# Reading a nanobody interface, substitution by substitution

Our target is a DUF4174 domain-containing protein from Paracoccaceae.

Here is its sequence: MVVFGDSPEDPNFLRQMELLARDLPALELRDVVLVTDTDPEARGEWRTRLRPRGFSLVLMDKDLRPVIRKPLPWEVREIVAAIDKFPLRRQEILERNPAGR

And here is the starting nanobody, numbered sequentially rather than by an antibody scheme: EVQLVESGGGVVQPGGSLRLSCAASGFTGTPDGMYWYRQAAGIERELIASISLRGYTNYVDSVKGRFTISRDNSENTMYLQMNSLRAEDTGLYYCAALIAIGATSSRRIYKLYWGQGTLVTVSS

Here is the predicted structure of the unmutated complex.
């Protein structure tokens, strides 16, 4: 998961970080890797690859392909619900609960 | 390697005060975000306060005006000043931090780390 902001003080970036902090254990359970980029002029690798405009939340599957892009902050339960529908994540759920097809 | 160590927990009467500390070590740089969670018996761990690298703070409503989070980036230490303590504040208080684990010249990758917790008991 990559969170882009225009600066460390970007209101949407700060809001997204607050929302993530409310339920970080749910993200950790799903092996979510958090990357932040609040310096558009540094031209970081993810900023060059994903080319965000302003605040952007980008969710990627474990193969590092972008699946979801959002222009506004999302709550953790929305992020988790989306991640749980990713192809590689669904395989993990089936392996952990084989009777719950 | 990365360690977060909480301290300052204890037993206090209602209306009393405690100051919690969280020292982070075993990495280079400064944590991007630091957080206090608490866990009361039979309840899931809940976020109560957060502080960013630049000093922006946030609190849940139940602690606003009573608790103050702060950090000392030169010591990689976070504090929680708890005033006007109530019985419902009793619980295990956890420190958490976002710490870079794989930095190159072009990217920063963060992982969340947790402390072991420090117990706060508010009892008459």
């Amino acid at each position: 998961m990559v969170v882009f902001g225009d600066s460390p003080e970007d209101p949407n970036f700060l809001r997204q970080m607050e929302l993530l902090a409310r339920d970080l254990p749910a993200l950790e359970l799903r092996d979510v890797v958090l990357v932040t980029d609040t310096d558009p002029e540094a031209r970081g690798e993810w900023r060059t690859r994903l080319r965000p405009r302003g605040f952007s939340l980008v969710l990627m599957d474990k193969d590092l392909r972008p699946v979801i892009r959002k222009p506004l902050p999302w709550e953790v339960r929305e992020i988790v619900a989306a991640i749980d529908k990713f192809p590689l994540r669904r395989q993990e759920i089936l392996e952990r609960n084989p009777a719950g097809r | 390697e990365v360690q977060l160590v909480e301290s300052g927990g204890g037993v206090v009467q209602p209306g009393g005060s405690l100051r919690l500390s969280c020292a982070a070590s075993g990495f280079t740089g400064t944590p991007d975000g630091m957080y206090w969670y608490r866990q009361a018996a039979g309840i899931e761990r809940e976020l109560i306060a957060s502080i960013s690298l630049r000093g922006y703070t946030n609190y849940v409503d139940s602690v606003k005006g009573r608790f103050t989070i702060s950090r000392d980036n030169s010591e990689n230490t976070m504090y929680l000043q708890m005033n006007s303590l109530r019985a419902e504040d009793t619980g295990l208080y956890y420190c958490a931090a976002l710490i870079a684990i794989g930095a190159t010249s072009s990217r920063r990758i963060y992982k969340l780390y947790w402390g072991q917790g420090t117990l706060v008991t508010v009892s008459s």

Every structure is computed, and every verdict on binding is a prediction from the modeled interface, not a measurement.

## 1. L98→I

Let's begin in the binder's CDR3, where L98 rests against L34 on a target strand. With L98→I, predicted binding is weaker, so the starting design remains our best so far, the incumbent. The candidate cannot be placed reliably on the target, leaving no contacts to inspect. Isoleucine branches closer to the backbone, and that shape may fit less well here.

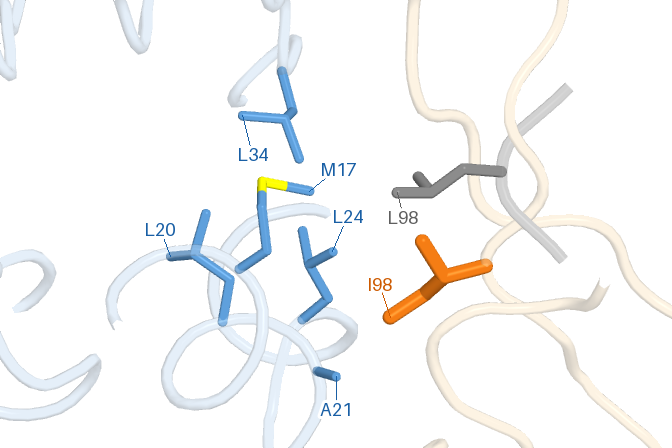
L98→I, with the old side chain in gray, the new one in orange, and target M17, L20, A21, L24 and L34 in blue. Throughout, dashed lines are the polar contacts of just the one model drawn; some don't hold up in repeat predictions, and the text doesn't count them.

## 2. R107→K

Further along CDR3, R107 forms a salt bridge with target E45. What happens with R107→K? Predicted affinity hardly moves, and we keep arginine. The pose is uncertain, so we cannot tell whether lysine preserves the bridge or the bridge simply matters little.

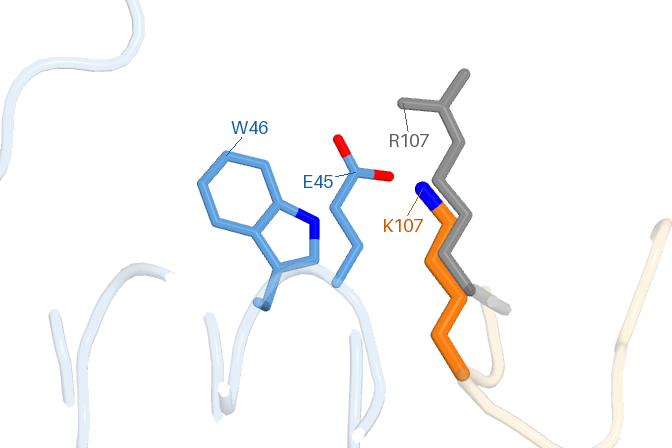
R107→K beside target E45 and W46.

## 3. Y35→F

Now to CDR1, where Y35 lies against the helical target residues A21 and L24. Y35→F removes only the hydroxyl. This candidate is a poorer predicted binder, and the incumbent stays. Without a dependable pose we cannot say what the hydroxyl does, but the ring alone appears insufficient.

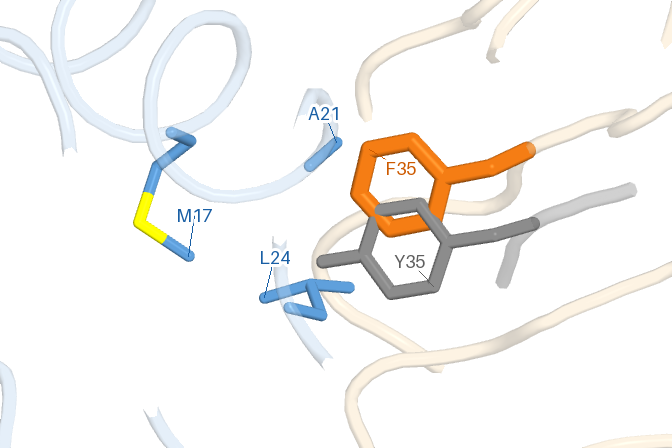
Y35→F with target M17, A21 and L24.

## 4. R54→H and Y56→D

Here we have two CDR2 substitutions, R54→H and Y56→D. R54 only grazes target P8 and E9, and Y56 has no consistent partner. The candidate is predicted to bind about as well as the incumbent, and neither change is kept. Neither new residue settles against the target, which suggests that these positions contribute little in this design.

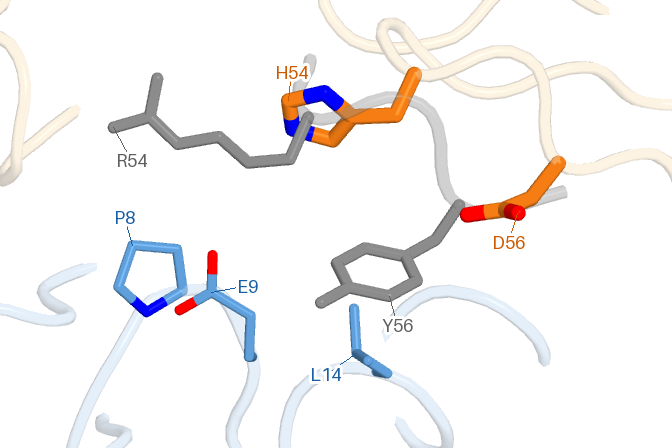
R54→H and Y56→D with target P8, E9 and L14.

## 5. R54→L

R54→L puts a hydrophobic side chain where the binder's arginine brushes target P8 and E9. Predicted binding is essentially unchanged, so R54 stays. Leucine finds no lasting contact, and presumably there is little to lose by giving up so light a touch.

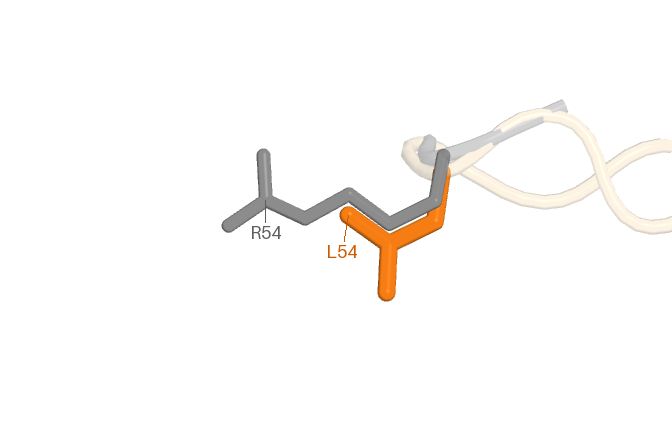
R54→L, with the old binder laid onto the new pose and no target residue close enough to draw.

## 6. Y35→R

Back in CDR1, Y35→R replaces the ring that meets target A21 and L24 with a long, positively charged side chain. Predicted affinity falls, and tyrosine stays. No trustworthy pose emerges, but alanine and leucine side chains offer a charge nothing to pair with, which is a plausible reason.

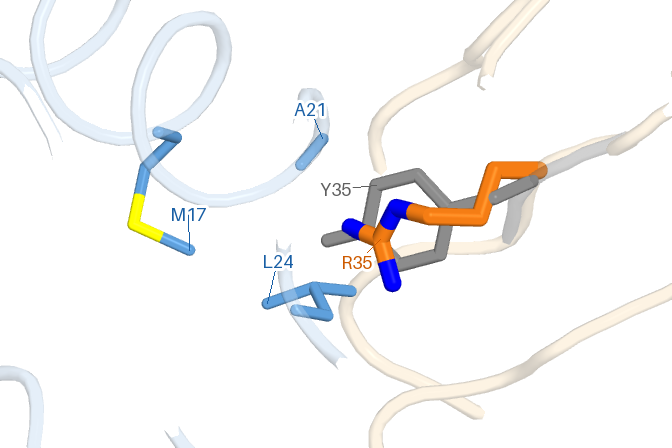
Y35→R, laid onto the earlier design's pose, with target M17, A21 and L24.

## 7. Y35→L and R107→N

This candidate combines Y35→L, at the contact with target A21 and L24, and R107→N, at the salt bridge to target E45. It is predicted to bind worse, and we keep neither. Its placement is unresolved. The earlier results make the lost tyrosine a natural suspect, although we cannot separate the two effects.

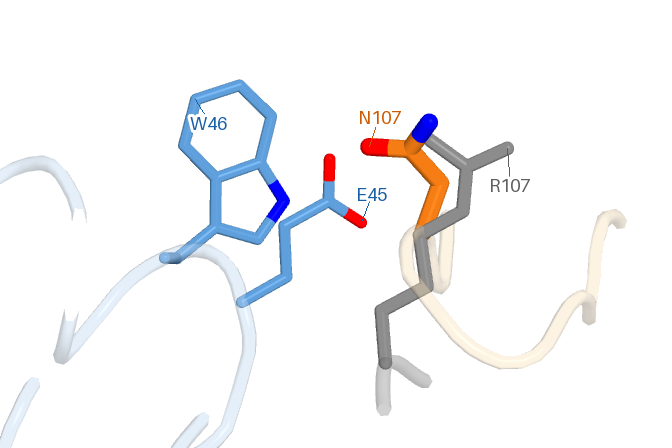
R107→N, laid onto the earlier design's pose, with target E45 and W46.

## 8. Y110→T

In CDR3, the backbone of Y110 hydrogen-bonds to the backbone of target L34. Y110→T makes the side chain much smaller. Predicted affinity stays about level, and the incumbent stands. A backbone bond needs no particular side chain, which could explain the tolerance, but the pose is too doubtful to confirm that the bond survives.

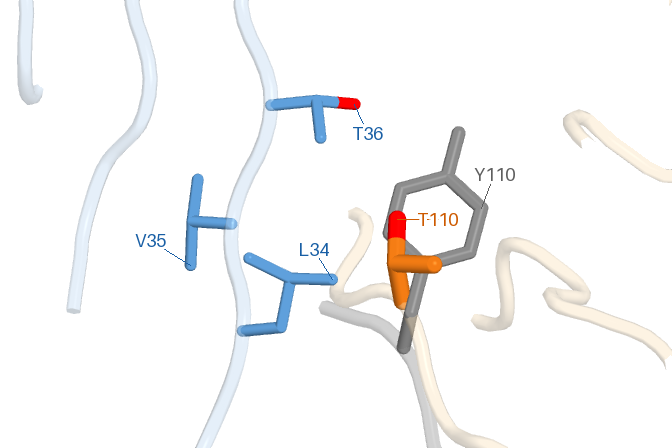
Y110→T alongside target L34, V35 and T36.

## 9. L112→M

Nearby in CDR3, L112 sits against target L24. L112→M exchanges a branched hydrophobic side chain for a flexible, unbranched one. The result is a poorer predicted binder, so leucine stays. We have no reliable view of the new contacts; perhaps methionine fits less snugly, or costs more to hold still.

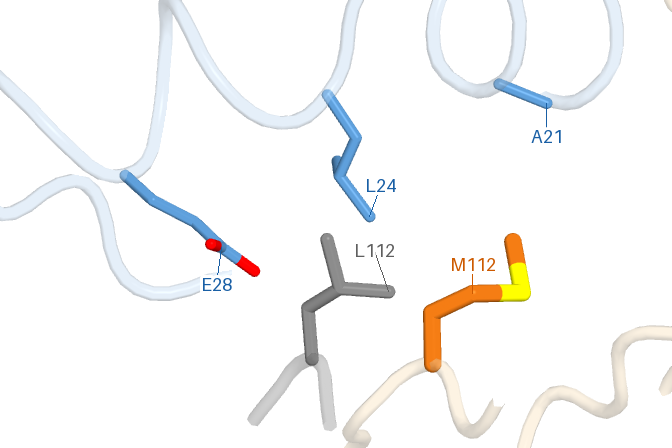
L112→M with target A21, L24 and E28.

## 10. Y35→K

With Y35→K, the binder offers target A21 and L24 a flexible chain ending in an amine, in place of an aromatic ring. Predicted binding is weaker, and we set the candidate aside. Its pose is uncertain too. Since aromatic, aliphatic and charged replacements all appear in poorer predicted binders, this site may need tyrosine's ring and hydroxyl together.

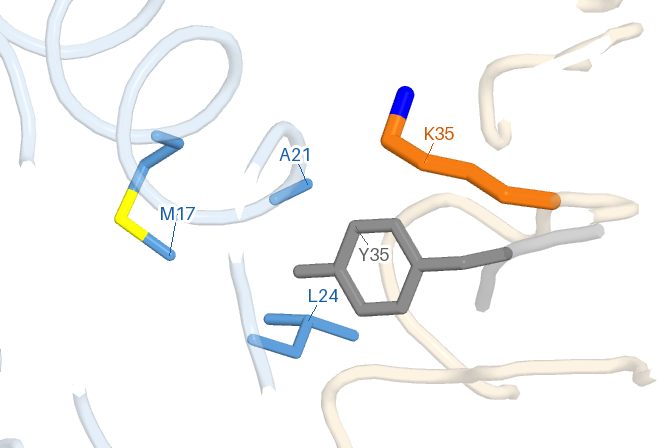
Y35→K with target M17, A21 and L24.

## 11. I109→V

I109, in CDR3, leans on V35 of the target strand, and I109→V shortens it by one carbon. There is no real change in predicted binding, so we retain isoleucine. The model does not settle on a pose, but the extra carbon seems dispensable.

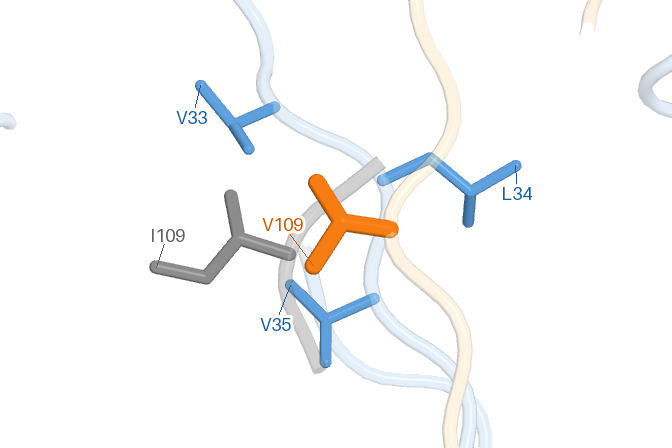
I109→V beside target V33, L34 and V35.

## 12. G33→F

G33, in CDR1, makes no sustained contact with the target. G33→F puts a large aromatic ring where there is no side chain at all. Predicted affinity rises sharply, and this candidate becomes the incumbent.

F33 packs against M17 on a target helix, and the binder's framework residue Y37 gains a contact with target L24. Methionine's pliable, sulfur-containing side chain is a good partner for an aromatic ring. The likely explanation is that phenylalanine fills space glycine leaves empty, extending the hydrophobic contact beside the binder's Y35.

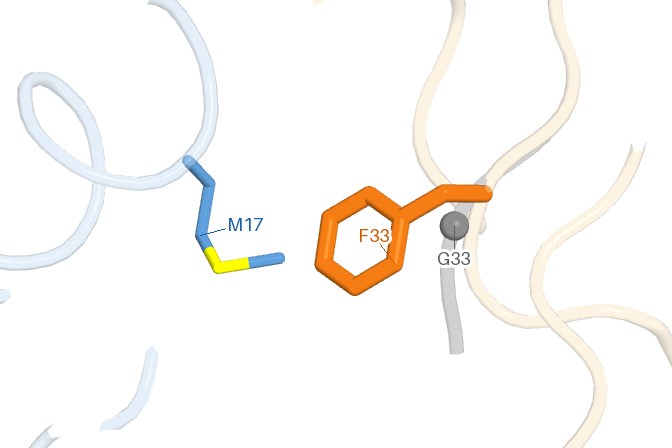
G33→F with target M17.

## 13. S106→R and I109→V

With F33 in place, we turn to S106→R and I109→V in CDR3. In the incumbent, S106 touches target A42 and I109 touches target V35. The pair leaves predicted binding much as it is, and neither is carried forward. R106 merely skims target T36, D37 and D39, while V109 still meets V35. Despite the nearby aspartates, arginine forms no steady salt bridge, which may be why we see no gain.

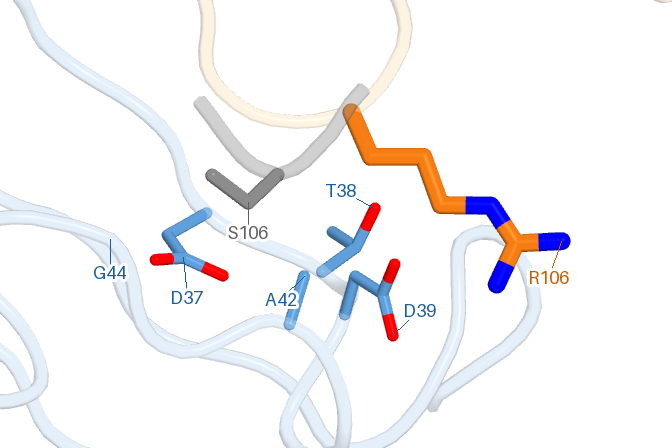
S106→R with target D37, T38, D39, A42 and G44.

## 14. Y110→L

The incumbent's Y110 has its backbone bond to target L34 and also lies against L34 and T36. After Y110→L, we have a comparable predicted binder, and the incumbent is unchanged.

Leucine keeps the bond and the packing with L34, but not the contact with T36. Elsewhere, binder L98 gains packing against target L34, while binder Y37 loses its backbone hydrogen bond to target L24 and its packing with L24 and P25. The gains and losses may roughly cancel.

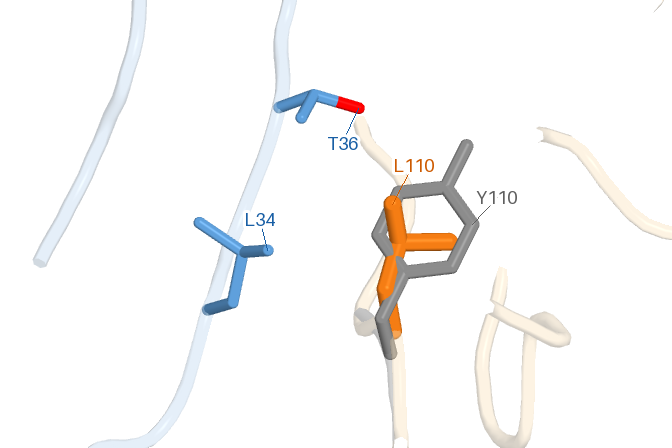
Y110→L beside target L34 and T36.

## 15. R108→Y

R108, also in CDR3, pairs backbone to backbone with target T36. Make the substitution R108→Y, and predicted binding is far weaker. Arginine stays.

Y108 retains that hydrogen bond, so the local contact does not explain the drop. Elsewhere, binder L98 gains packing with target L34, but binder Y37 loses its bond to the backbone of target L24, and binder S106 and L112 come away from target A42 and E28, respectively. Arginine may help through its charge or by shaping the loop.

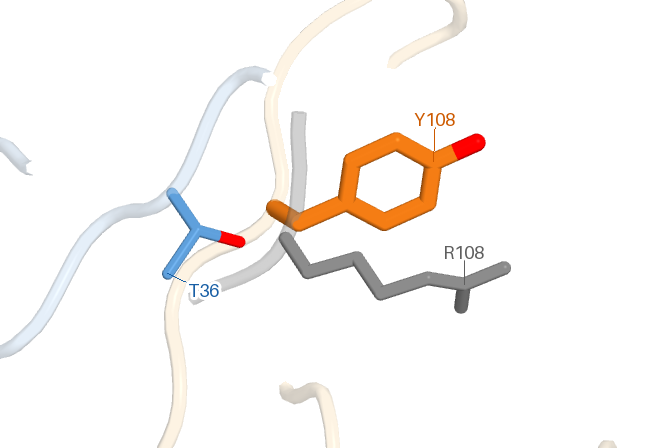
R108→Y with target T36.

## 16. I109→V

Now I109→V appears alone in the binder carrying F33, trimming the side chain that meets target V35. Predicted affinity holds steady, and the incumbent remains. Valine still reaches V35, which supports the idea that this contact does not need isoleucine's full bulk.

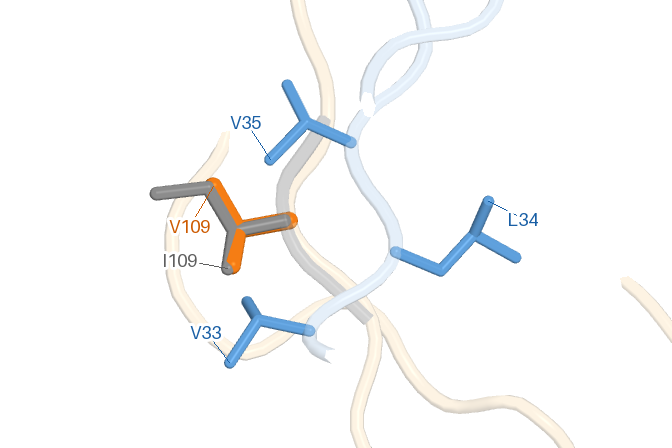
I109→V with target V33, L34 and V35.

## 17. R107→S

The incumbent's R107 packs against target V35 and forms the salt bridge with E45. R107→S leaves a short, neutral, polar side chain. This candidate is predicted to bind better and takes over as the incumbent.

Serine makes only glancing contact with target V35, T36, D37 and W46, so the contacts alone do not account for the gain. Exposed salt bridges often contribute little because water competes for both charges, and a smaller residue may let CDR3 sit more comfortably along the strand.

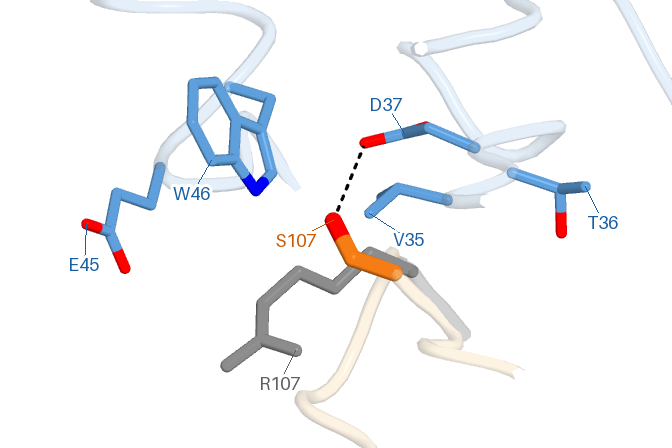
R107→S with target V35, T36, D37, E45 and W46.

## 18. I109→E and Y110→L

Next come I109→E and Y110→L together. Binder I109 rests on target V35, while Y110 touches target L34 and T36 and bonds to the L34 backbone. Predicted binding is stronger, and both substitutions join F33 and S107 in the incumbent.

E109 reaches target V33 as well as V35, probably through the hydrocarbon part of its side chain. L110 keeps the backbone bond and packing with L34. Elsewhere, binder F33 gains contact with target F13, binder Y56 with target E9, and binder L98 with target L34, although binder Y37 loses its bond to the target's L24 backbone.

The whole binder may be seating better. Y110→L alone makes little difference in candidate 14, which points toward glutamate, but that background differs, so the credit belongs to the pair.

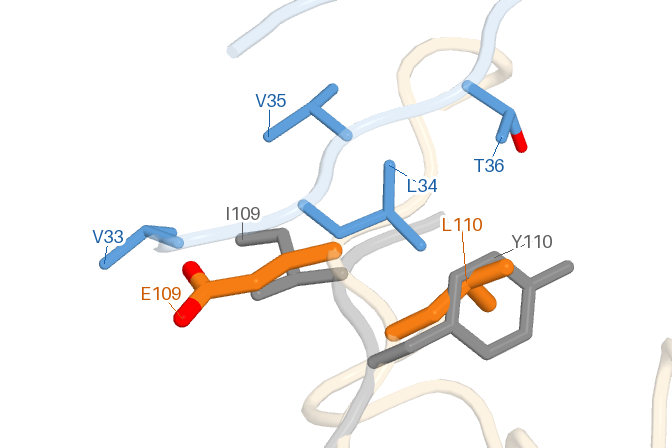
I109→E and Y110→L along target V33, L34, V35 and T36.

## 19. R108→S and L110→W

R108→S shrinks one CDR3 side chain while L110→W enlarges another. The old residues bond to the backbone of target T36 and L34, respectively, and L110 also packs against L34. Predicted affinity falls steeply, and we keep neither substitution.

Both backbone bonds survive, and W110 adds packing and a hydrogen bond with T36. Binder S106 and S107 also gain packing with target A42 and D37, respectively. But S107 loses the hydrogen bonds it makes in the incumbent to target D37 and the W46 backbone, suggesting a costly shift in the loop. Losing R108 would fit candidate 15 as a cause, though tryptophan may contribute.

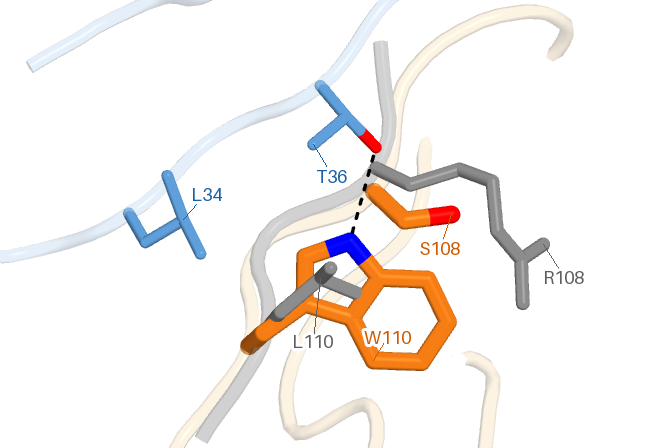
R108→S and L110→W with target L34 and T36.

## What this target wants from a binder

The best design overall is candidate 18, which carries G33→F, R107→S, I109→E and Y110→L. It is a far better predicted binder than the start, and its interface is modeled with confidence.

Here is its sequence: EVQLVESGGGVVQPGGSLRLSCAASGFTGTPDFMYWYRQAAGIERELIASISLRGYTNYVDSVKGRFTISRDNSENTMYLQMNSLRAEDTGLYYCAALIAIGATSSSRELKLYWGQGTLVTVSS

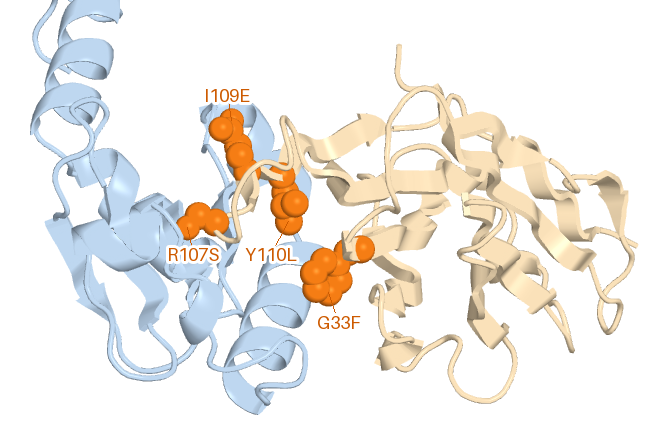
The whole final complex, with the target in pale blue, the binder in pale orange, and side chains that differ from the start as orange spheres.

So what do the predictions favor? First, hydrophobic cover for the target's helical surface. Binder F33, the source of the largest gain, lays an aromatic ring against target F13 and M17. Binder Y35 meets target A21 and L24, and binder L112 meets target L24 and E28. The framework's Y37, L47 and W114 add contacts, although no candidate tests them.

Second, they favor a CDR3 that pairs with the target strand, through backbone bonds from binder R108 and L110 to target T36 and L34. The preferred side chains are leucine at 98, a small polar serine at 107 that can bond to target D37 and W46, arginine at 108, and glutamate at 109 together with leucine at 110. In CDR2, R54 ends up in a salt bridge with target E9, and Y56 touches target E9 and L14, but both are varied only in the starting design, with little effect.

Finally, the predictions argue against leaving binder position 33 empty, replacing Y35 or R108, or assuming that swaps as mild as L98→I and L112→M are harmless. They favor a binder that covers the helical patch while keeping CDR3 seated along the strand.